# Minibinder mutations against a Streptomyces STAS domain protein

The target is a STAS domain-containing protein from Streptomyces.

Target sequence: MAAFPFAPHVLPLPAETPHTVCLALVGDLDHEVGDEVLRQVLHALRGGEDVRDLRLDCQDLGAVDSAGLAVLLQIHRHTSADGTGFHLDHVGPRLERLLRITGTYEYLTTPQQAAPSAGPTGAAGAAEEDSGTLDSGA

Starting binder sequence: SLERVLRRILEFIEVLEEFGLFSSEQIEKLKQLAEELVERAEENGEGDEDEEEIEETFLEKIEEVKSQ

Computed backbone of the complex, before any changes:
């Protein structure tokens, strides 16, 4: 097999709201595919103008090694720098364990800001943020 | 090869450093541990089939370093 133009491990999903990029992560996310996954996700973010939220659906995600975790962190770094919401949907038990033992779970799964975004009246997920009188995390 | 797994682990540690989730001291300890784990595995004749175990052992060491 020659090189792939984009990995079969990243599949666009329909977005129900404007300004949202939804991508499924499929199969193992590891050193073999991590660079391509990173490029495809960042490409999708750049190709969407005025993207306010990125949702990564992990329902069909397989094993994740250290390279795969680094990819998730780098994606989150990019979205955080741009003020784009970052969401992991359907996190399975294997990924949850990895996030927990590396100390990255709260960072990757706590919404950065679920109150009204700086953008228009997009439907930010309102169900995730009411944990008290404080912004939970930054 | 085990050189590949070491490179992957070291790159991951650099990402952890960039995110500021670990102190500089913790980062250096993680780099040293990664190198030691791979060197030990090479001395034991381990190969590609052992890469997942080596990474899993390293990830457990992250938990220990983070809790200290």
């Amino acid at each position: 097999m020659a090189a792939f133009p984009f990995a079969p491990h990243v599949l666009p999903l329909p977005a129900e709201t404007p300004h949202t990029v939804c991508l499924a992560l499929v199969g193992d996310l590891d050193h073999e595919v991590g660079d391509e996954v990173l490029r495809q996700v960042l490409h999708a973010l750049r190709g969407g103008e005025d993207v306010r939220d990125l949702r990564l659906d992990c329902q069909d995600l397989g094993a994740v090694d250290s390279a795969g975790l680094a990819v998730l962190l780098q994606i989150h770094r990019h979205t955080s720098a741009d003020g784009t919401g970052f969401h992991l949907d359907h996190v399975g038990p294997r990924l949850e364990r990895l996030l927990r033992i590396t100390g990255t779970y709260e960072y990757l799964t706590t919404p950065q800001q679920a109150a009204p975004s700086a953008g228009p009246t997009g439907a930010a997920g309102a169900a995730e943020e009411d944990s008290g009188t404080l912004d939970s995390g930054a | 090869s085990l050189e590949r797994v070491l490179r992957r682990i070291l790159e991951f540690i650099e990402v952890l450093e960039e995110f500021g989730l670990f102190s500089s001291e913790q980062i250096e300890k993680l780099k040293q541990l990664a190198e030691e784990l791979v060197e030990r595995a090479e001395e034991n004749g381990e190969g590609d089939e052992d890469e997942e175990e080596i990474e899993e052992t390293f990830l457990e060491k992250i938990e220990e370093v983070k809790s200290q």

All structures and binding effects here are computed, not measured.

## Helix 1 and the loop that follows it

The first trial puts threonine in place of the binder's Arg8 and leucine in place of its Ile62, and predicted affinity decreases. Arg8, on helix 1, hydrogen-bonds to target His31 and forms a salt bridge with target Asp65, while Ile62, on helix 3, rests against target Thr102. The mutant cannot be placed reliably on the target, and neither mutation can be blamed alone. The starting design stays.

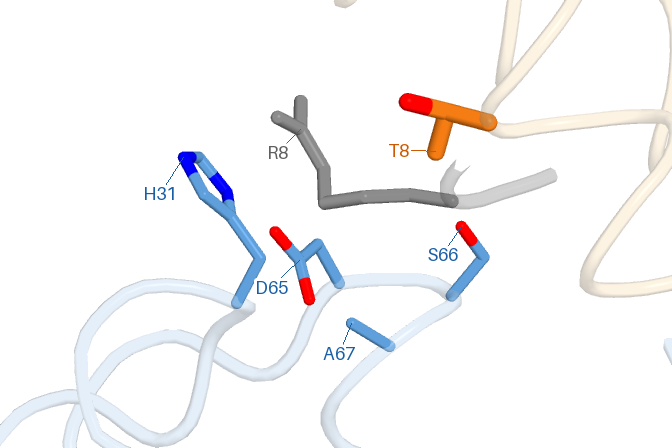
Threonine in place of Arg8 near target His31 and Asp65, with the old side chain gray, the new one orange and target residues blue. The close-ups each come from a single predicted structure, whose polar contacts are dashed; the discussion ignores those that don't recur across predictions.

Aspartate in place of Phe19 gives a large predicted gain. The phenylalanine lies against target Leu73, Arg77 and Tyr107; the aspartate keeps the Tyr107 contact and forms a salt bridge with Arg77. Pairing with that positive charge appears to be worth more than covering the patch with a ring. This becomes the best design so far.

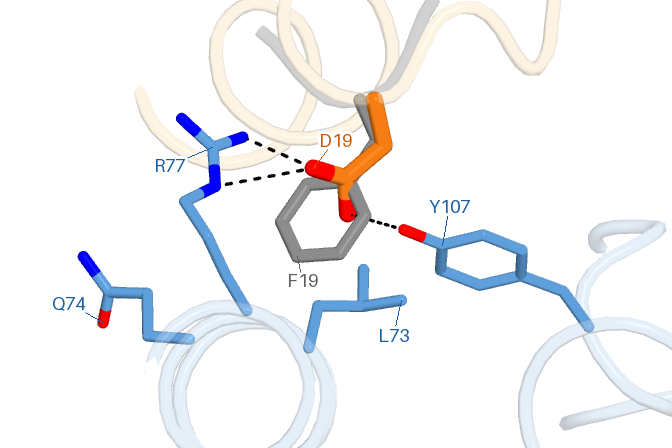
Aspartate in place of Phe19, with target Leu73, Arg77 and Tyr107.

With alanine in place of Phe22, the predicted effect is negative. This loop phenylalanine only grazes target Thr102, and alanine has no lasting contact, although binder Leu21 now reaches target Leu73. So small a contact hardly explains the result; perhaps the ring supports the binder's own loop. Phe22 is kept.

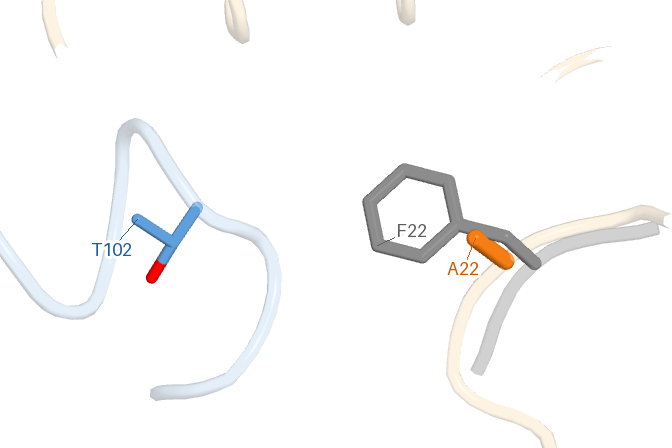
Alanine in place of Phe22, beside target Thr102.

Glutamine in place of Glu18 leaves predicted affinity about the same. The salt bridge to target Arg77 becomes a hydrogen bond, which may suffice because binder Asp19 already offers that arginine a negative charge. The mutation is not carried forward.

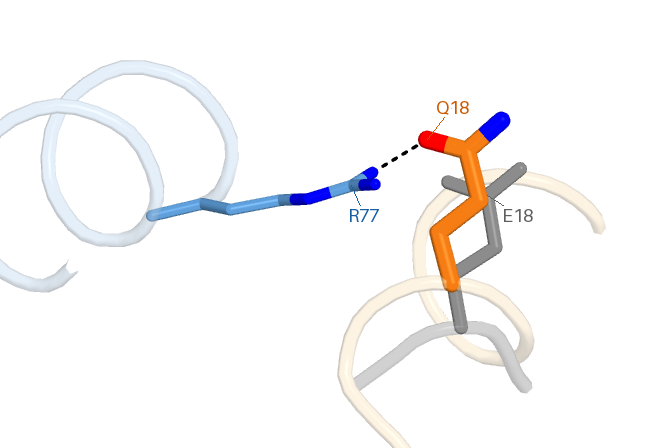
Glutamine in place of Glu18, beside target Arg77.

Phenylalanine in place of Leu21 is expected to reduce affinity sharply. In the best design so far, this loop leucine sits against target Tyr107. The mutant has no dependable modelled complex, so a poor fit for the larger ring is only a guess. Leucine stays.

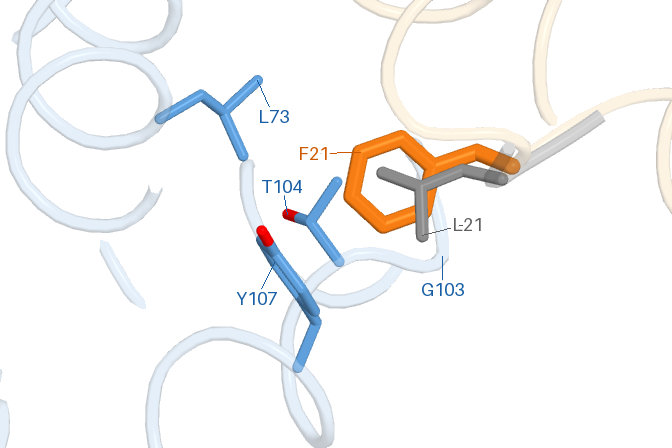
Phenylalanine in place of Leu21, with target Leu73, Thr104 and Tyr107.

Next come tyrosine in place of Arg8 and leucine in place of Phe12, for a large predicted loss. Tyrosine still touches target His31 but loses the hydrogen bond to it, along with a contact that arginine makes with target Ala67. Leucine meets the same target residues as phenylalanine (Ser66, Leu69 and Ala70) with a smaller side chain. Either could contribute, and both are dropped.

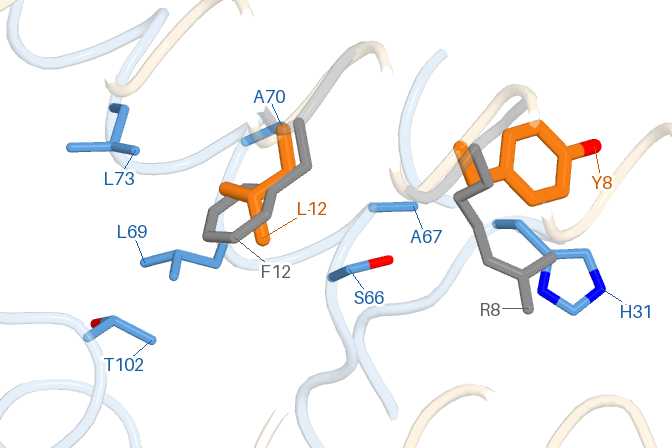
Tyrosine in place of Arg8 and leucine in place of Phe12, with target His31, Ser66, Leu69 and Ala70.

Phenylalanine in place of Asp19, together with tyrosine in place of Phe22, has a strongly negative predicted effect. Tyr22 hydrogen-bonds to the backbone of target Thr102, and binder Ile62 gains contact with target Ile101. However, the salt bridge from position 19 to target Arg77 disappears, as does the one from binder Glu60 to target Arg97. The earlier single mutation at 19 suggests that losing aspartate is costly, while the effect of Tyr22 alone is unknown. Neither is kept.

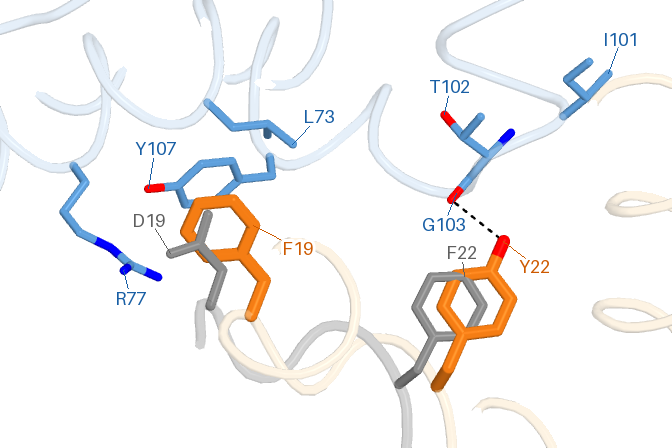
Phenylalanine in place of Asp19 and tyrosine in place of Phe22, with target Arg77, Thr102 and Tyr107.

## Across the helices and the loop

With serine in place of Ile9 and tyrosine in place of Glu63, predicted affinity decreases greatly. Ile9 only brushes target Ser66, and Glu63 lies against target Ile101. The mutant yields no trustworthy binding arrangement to explain this. Serine might weaken the binder's core, or tyrosine might fit poorly, and the pair is discarded.

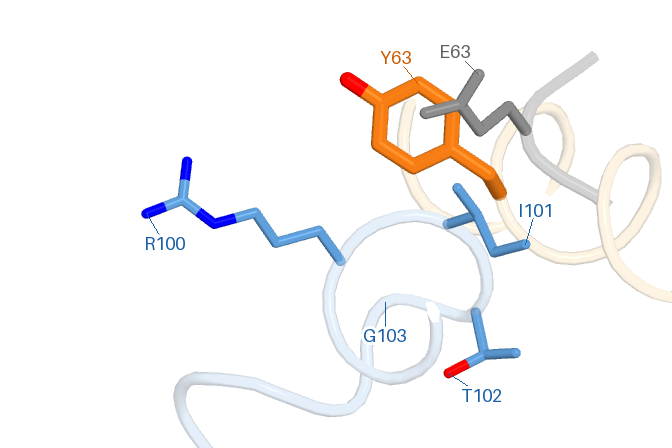
Tyrosine in place of Glu63, with target Arg100, Ile101 and Thr102.

Histidine in place of both Phe12 and Lys66 brings a large predicted loss. Phe12 covers the mostly nonpolar patch at target Leu69 and Ala70, whereas binder Lys66 scarcely reaches target Gly103. A more polar ring may suit that patch poorly, but the mutant's placement is uncertain and the mutations are not separated. Both are left behind.

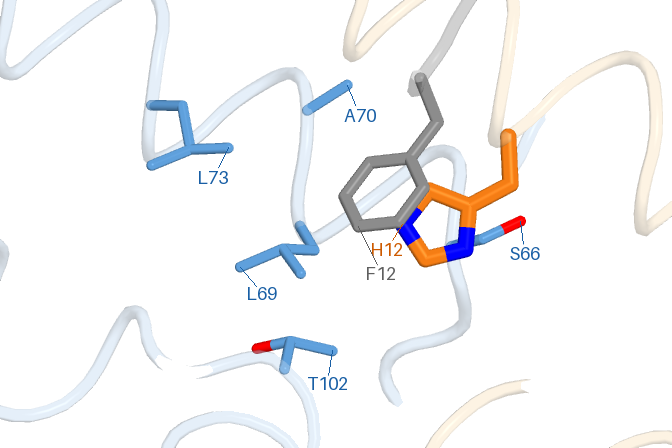
Histidine in place of Phe12, with target Ser66, Leu69 and Ala70.

Asparagine in place of Glu11, with arginine in place of Glu36 on helix 2, is expected to enhance affinity. Neither position has a persistent target contact before or after, so the contacts do not explain it. Both mutations make an acidic binder less negative, which might affect its stability or long-range electrostatics. The pair joins Asp19 in the best design so far.

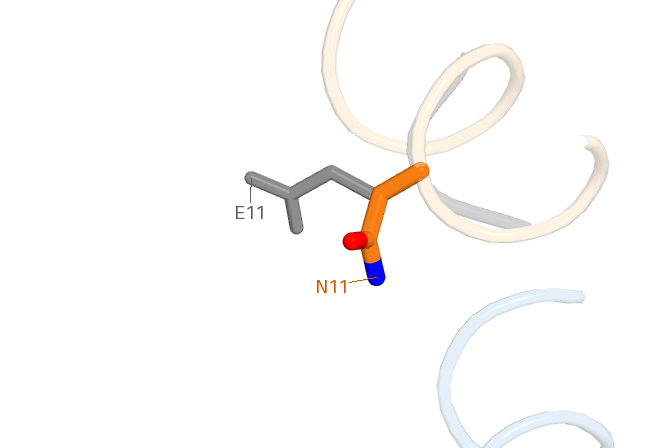
Asparagine in place of Glu11, with no target residue near enough to draw.

Leucine in place of Phe12, this time alone, has a negative predicted effect. Leucine retains the contacts with target Ser66, Leu69 and Ala70, and binder Leu16 picks up target Leu73, but binder Asp19 loses its salt bridge to target Arg77. The full ring probably fills the patch better and may help position helix 1. Phe12 remains.

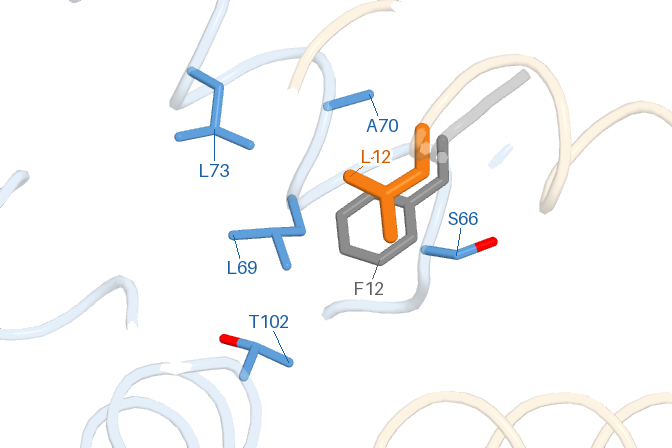
Leucine in place of Phe12, with target Ser66, Leu69, Ala70 and Leu73.

For tyrosine in place of Leu21, the predicted loss is large. Tyrosine keeps the contact with target Tyr107 and adds a hydrogen bond to the backbone of target Gly103, while binder Leu59 gains target Thr102. Yet the bridge between binder Asp19 and target Arg77 is lost. Both aromatic replacements at 21 fare badly, suggesting that a ring is hard to accommodate here, and leucine is retained.

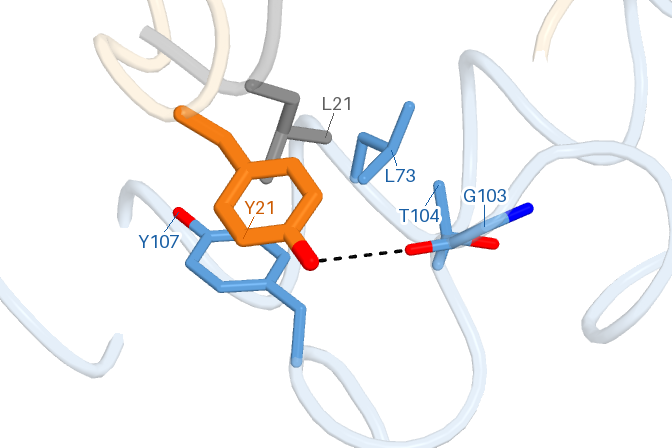
Tyrosine in place of Leu21, with target Gly103 and Tyr107.

Glutamine in place of Leu16 and valine in place of Ile62 are together expected to reduce affinity greatly. Leu16 lightly touches target Leu73 and Thr104, and Ile62 meets target Thr102. No reliable complex emerges for the mutant. A polar side chain at 16 could disturb nonpolar packing, though this trial cannot separate that from the shorter side chain at 62. Neither is adopted.

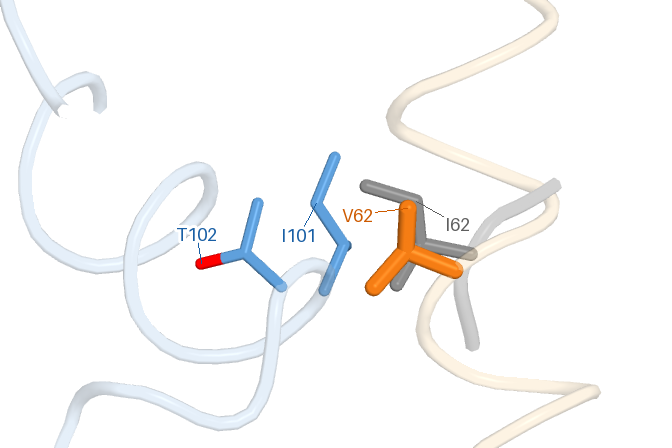
Valine in place of Ile62, beside target Ile101 and Thr102.

## The binding face of helices 3 and 1

With aspartate in place of Glu55, predicted affinity increases. Both side chains hydrogen-bond to target Ser66, including its backbone, and both lie near the like charge of target Asp65, but aspartate no longer presses against Asp65. Binder Phe12 also gains target Leu73, and binder Leu59 gains target Ser66 and Thr102. The shorter side chain may let the helices settle closer while preserving the hydrogen bonds. Asp55 enters the best design so far.

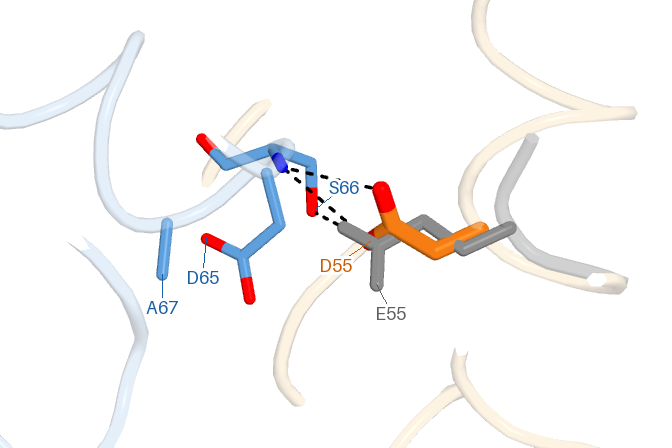
Aspartate in place of Glu55, with target Asp65, Ser66 and Ala67.

Isoleucine in place of Val15 plus asparagine in place of Ser67 has a roughly neutral predicted effect. Isoleucine touches target Ala70, Leu73 and Gln74 just as valine does, and binder position 67 makes no stable contact either way. Binder Leu59 loses target Thr102. The added bulk at 15 seems to offer little, and the pair is not kept.

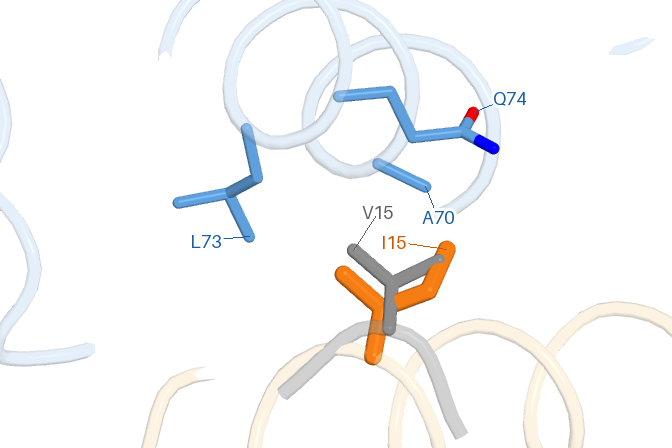
Isoleucine in place of Val15, with target Ala70, Leu73 and Gln74.

Leucine in place of Phe12, now combined with serine in place of Leu59, produces a large predicted loss. Leu59 sits against target Ser66, Leu98 and Thr102, whereas serine only skims target Leu98, Ile101 and Thr102. Position 12 loses target Leu73, which binder Leu16 picks up, and binder Val15 loses target Ala70. Leu12 is already unfavorable alone, and thinner packing at 59 plausibly adds to the cost. Both are dropped.

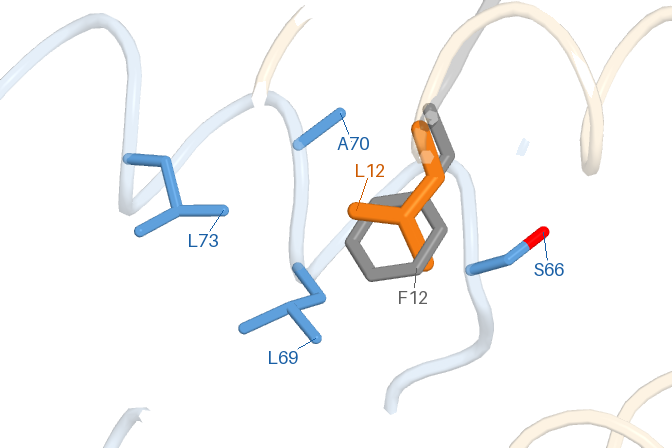
Leucine in place of Phe12, shown with target Ser66, Leu69, Ala70 and Leu73.

Lysine in place of Glu18 and valine in place of Ile62 leave predicted affinity essentially unchanged. Lys18 gives up the salt bridge to target Arg77 but hydrogen-bonds to it through the binder's backbone, and Val62 still meets target Thr102. Binder Val15 and Leu59 lose target Ala70 and Thr102, respectively. Unless the mutations offset each other, the charge at 18 is dispensable, and Gln16 is the likelier cause of the loss in the earlier trial with Val62. The best design so far stands.

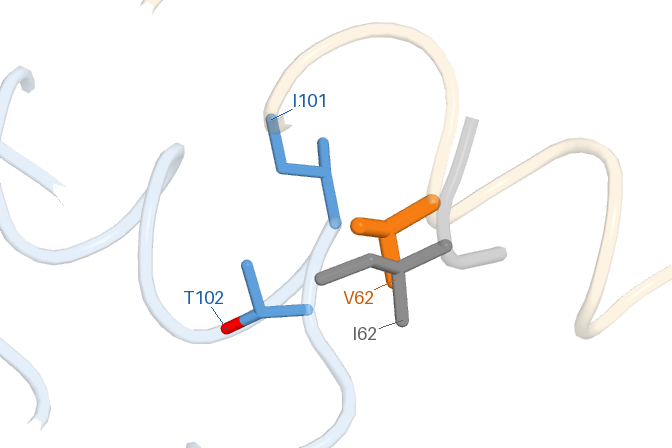
Valine in place of Ile62, shown with target Ile101 and Thr102.

Phenylalanine in place of Leu59 is expected to reduce affinity. The ring keeps leucine's partners and also reaches target Asp65 and Ile101. However, binder Glu60 loses its salt bridge with target Arg97, and binder Val15 loses target Ala70. The extra bulk may shift the binder, trading contacts elsewhere for local ones. Leu59 stays.

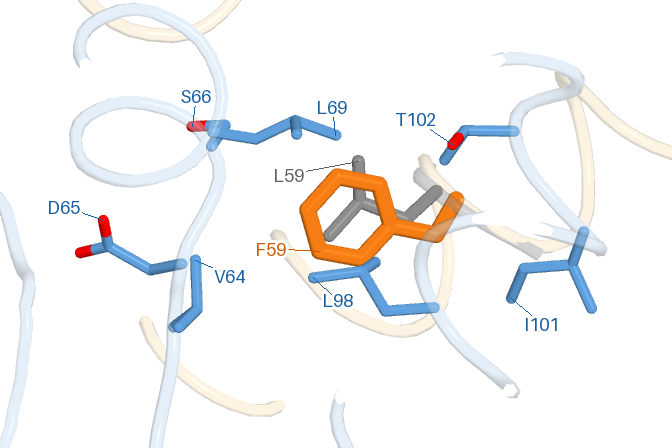
Phenylalanine in place of Leu59, with target Asp65, Ser66, Leu98, Ile101 and Thr102.

## The whole interface

The best design overall has aspartate in place of Phe19 and of Glu55, asparagine in place of Glu11, and arginine in place of Glu36. Its predicted gain over the start is large, and its interface is modelled with confidence.

Final sequence: SLERVLRRILNFIEVLEEDGLFSSEQIEKLKQLAERLVERAEENGEGDEDEEEIDETFLEKIEEVKSQ

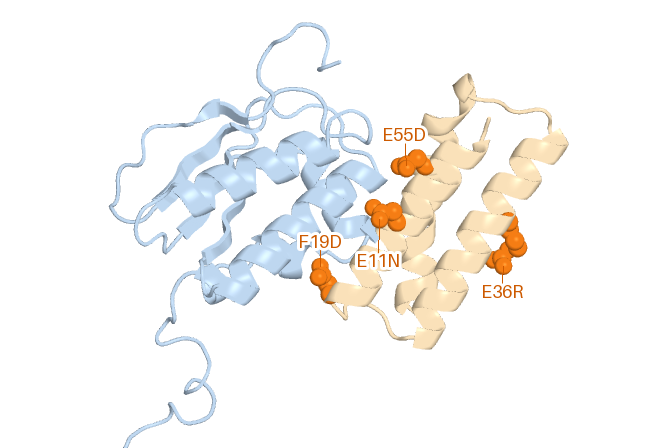
The final complex, with the target pale blue, the binder pale orange and the side chains that differ from the start as orange spheres.

The predictions favor a nonpolar center with well-matched side chain sizes. On the binder, that means phenylalanine at 12 over target Leu69, Ala70 and Leu73, valine or perhaps isoleucine at 15, leucine at 21 against target Tyr107, and leucine at 59 against target Leu98. Isoleucine, or possibly valine, suits position 62 beside target Thr102.

Around that center, they favor aspartate at 19 to pair with target Arg77 and aspartate at 55 to hydrogen-bond with target Ser66. Binder Arg8, Glu60 and Glu63 meet target His31, Arg97 and Ile101, respectively, though none is tested alone. Position 18 appears tolerant, and Asn11 with Arg36 is favored as a pair without steady target contact.

The predictions argue against aromatic rings at 21, phenylalanine at 19 or 59, and shrinking Phe12 or Phe22. Less certainly, they disfavor polar replacements for Ile9, Leu16 and Leu59. An added hydrogen bond or broader contact brings no predicted gain in these trials when a salt bridge to target Arg77 or Arg97 is lost along with it.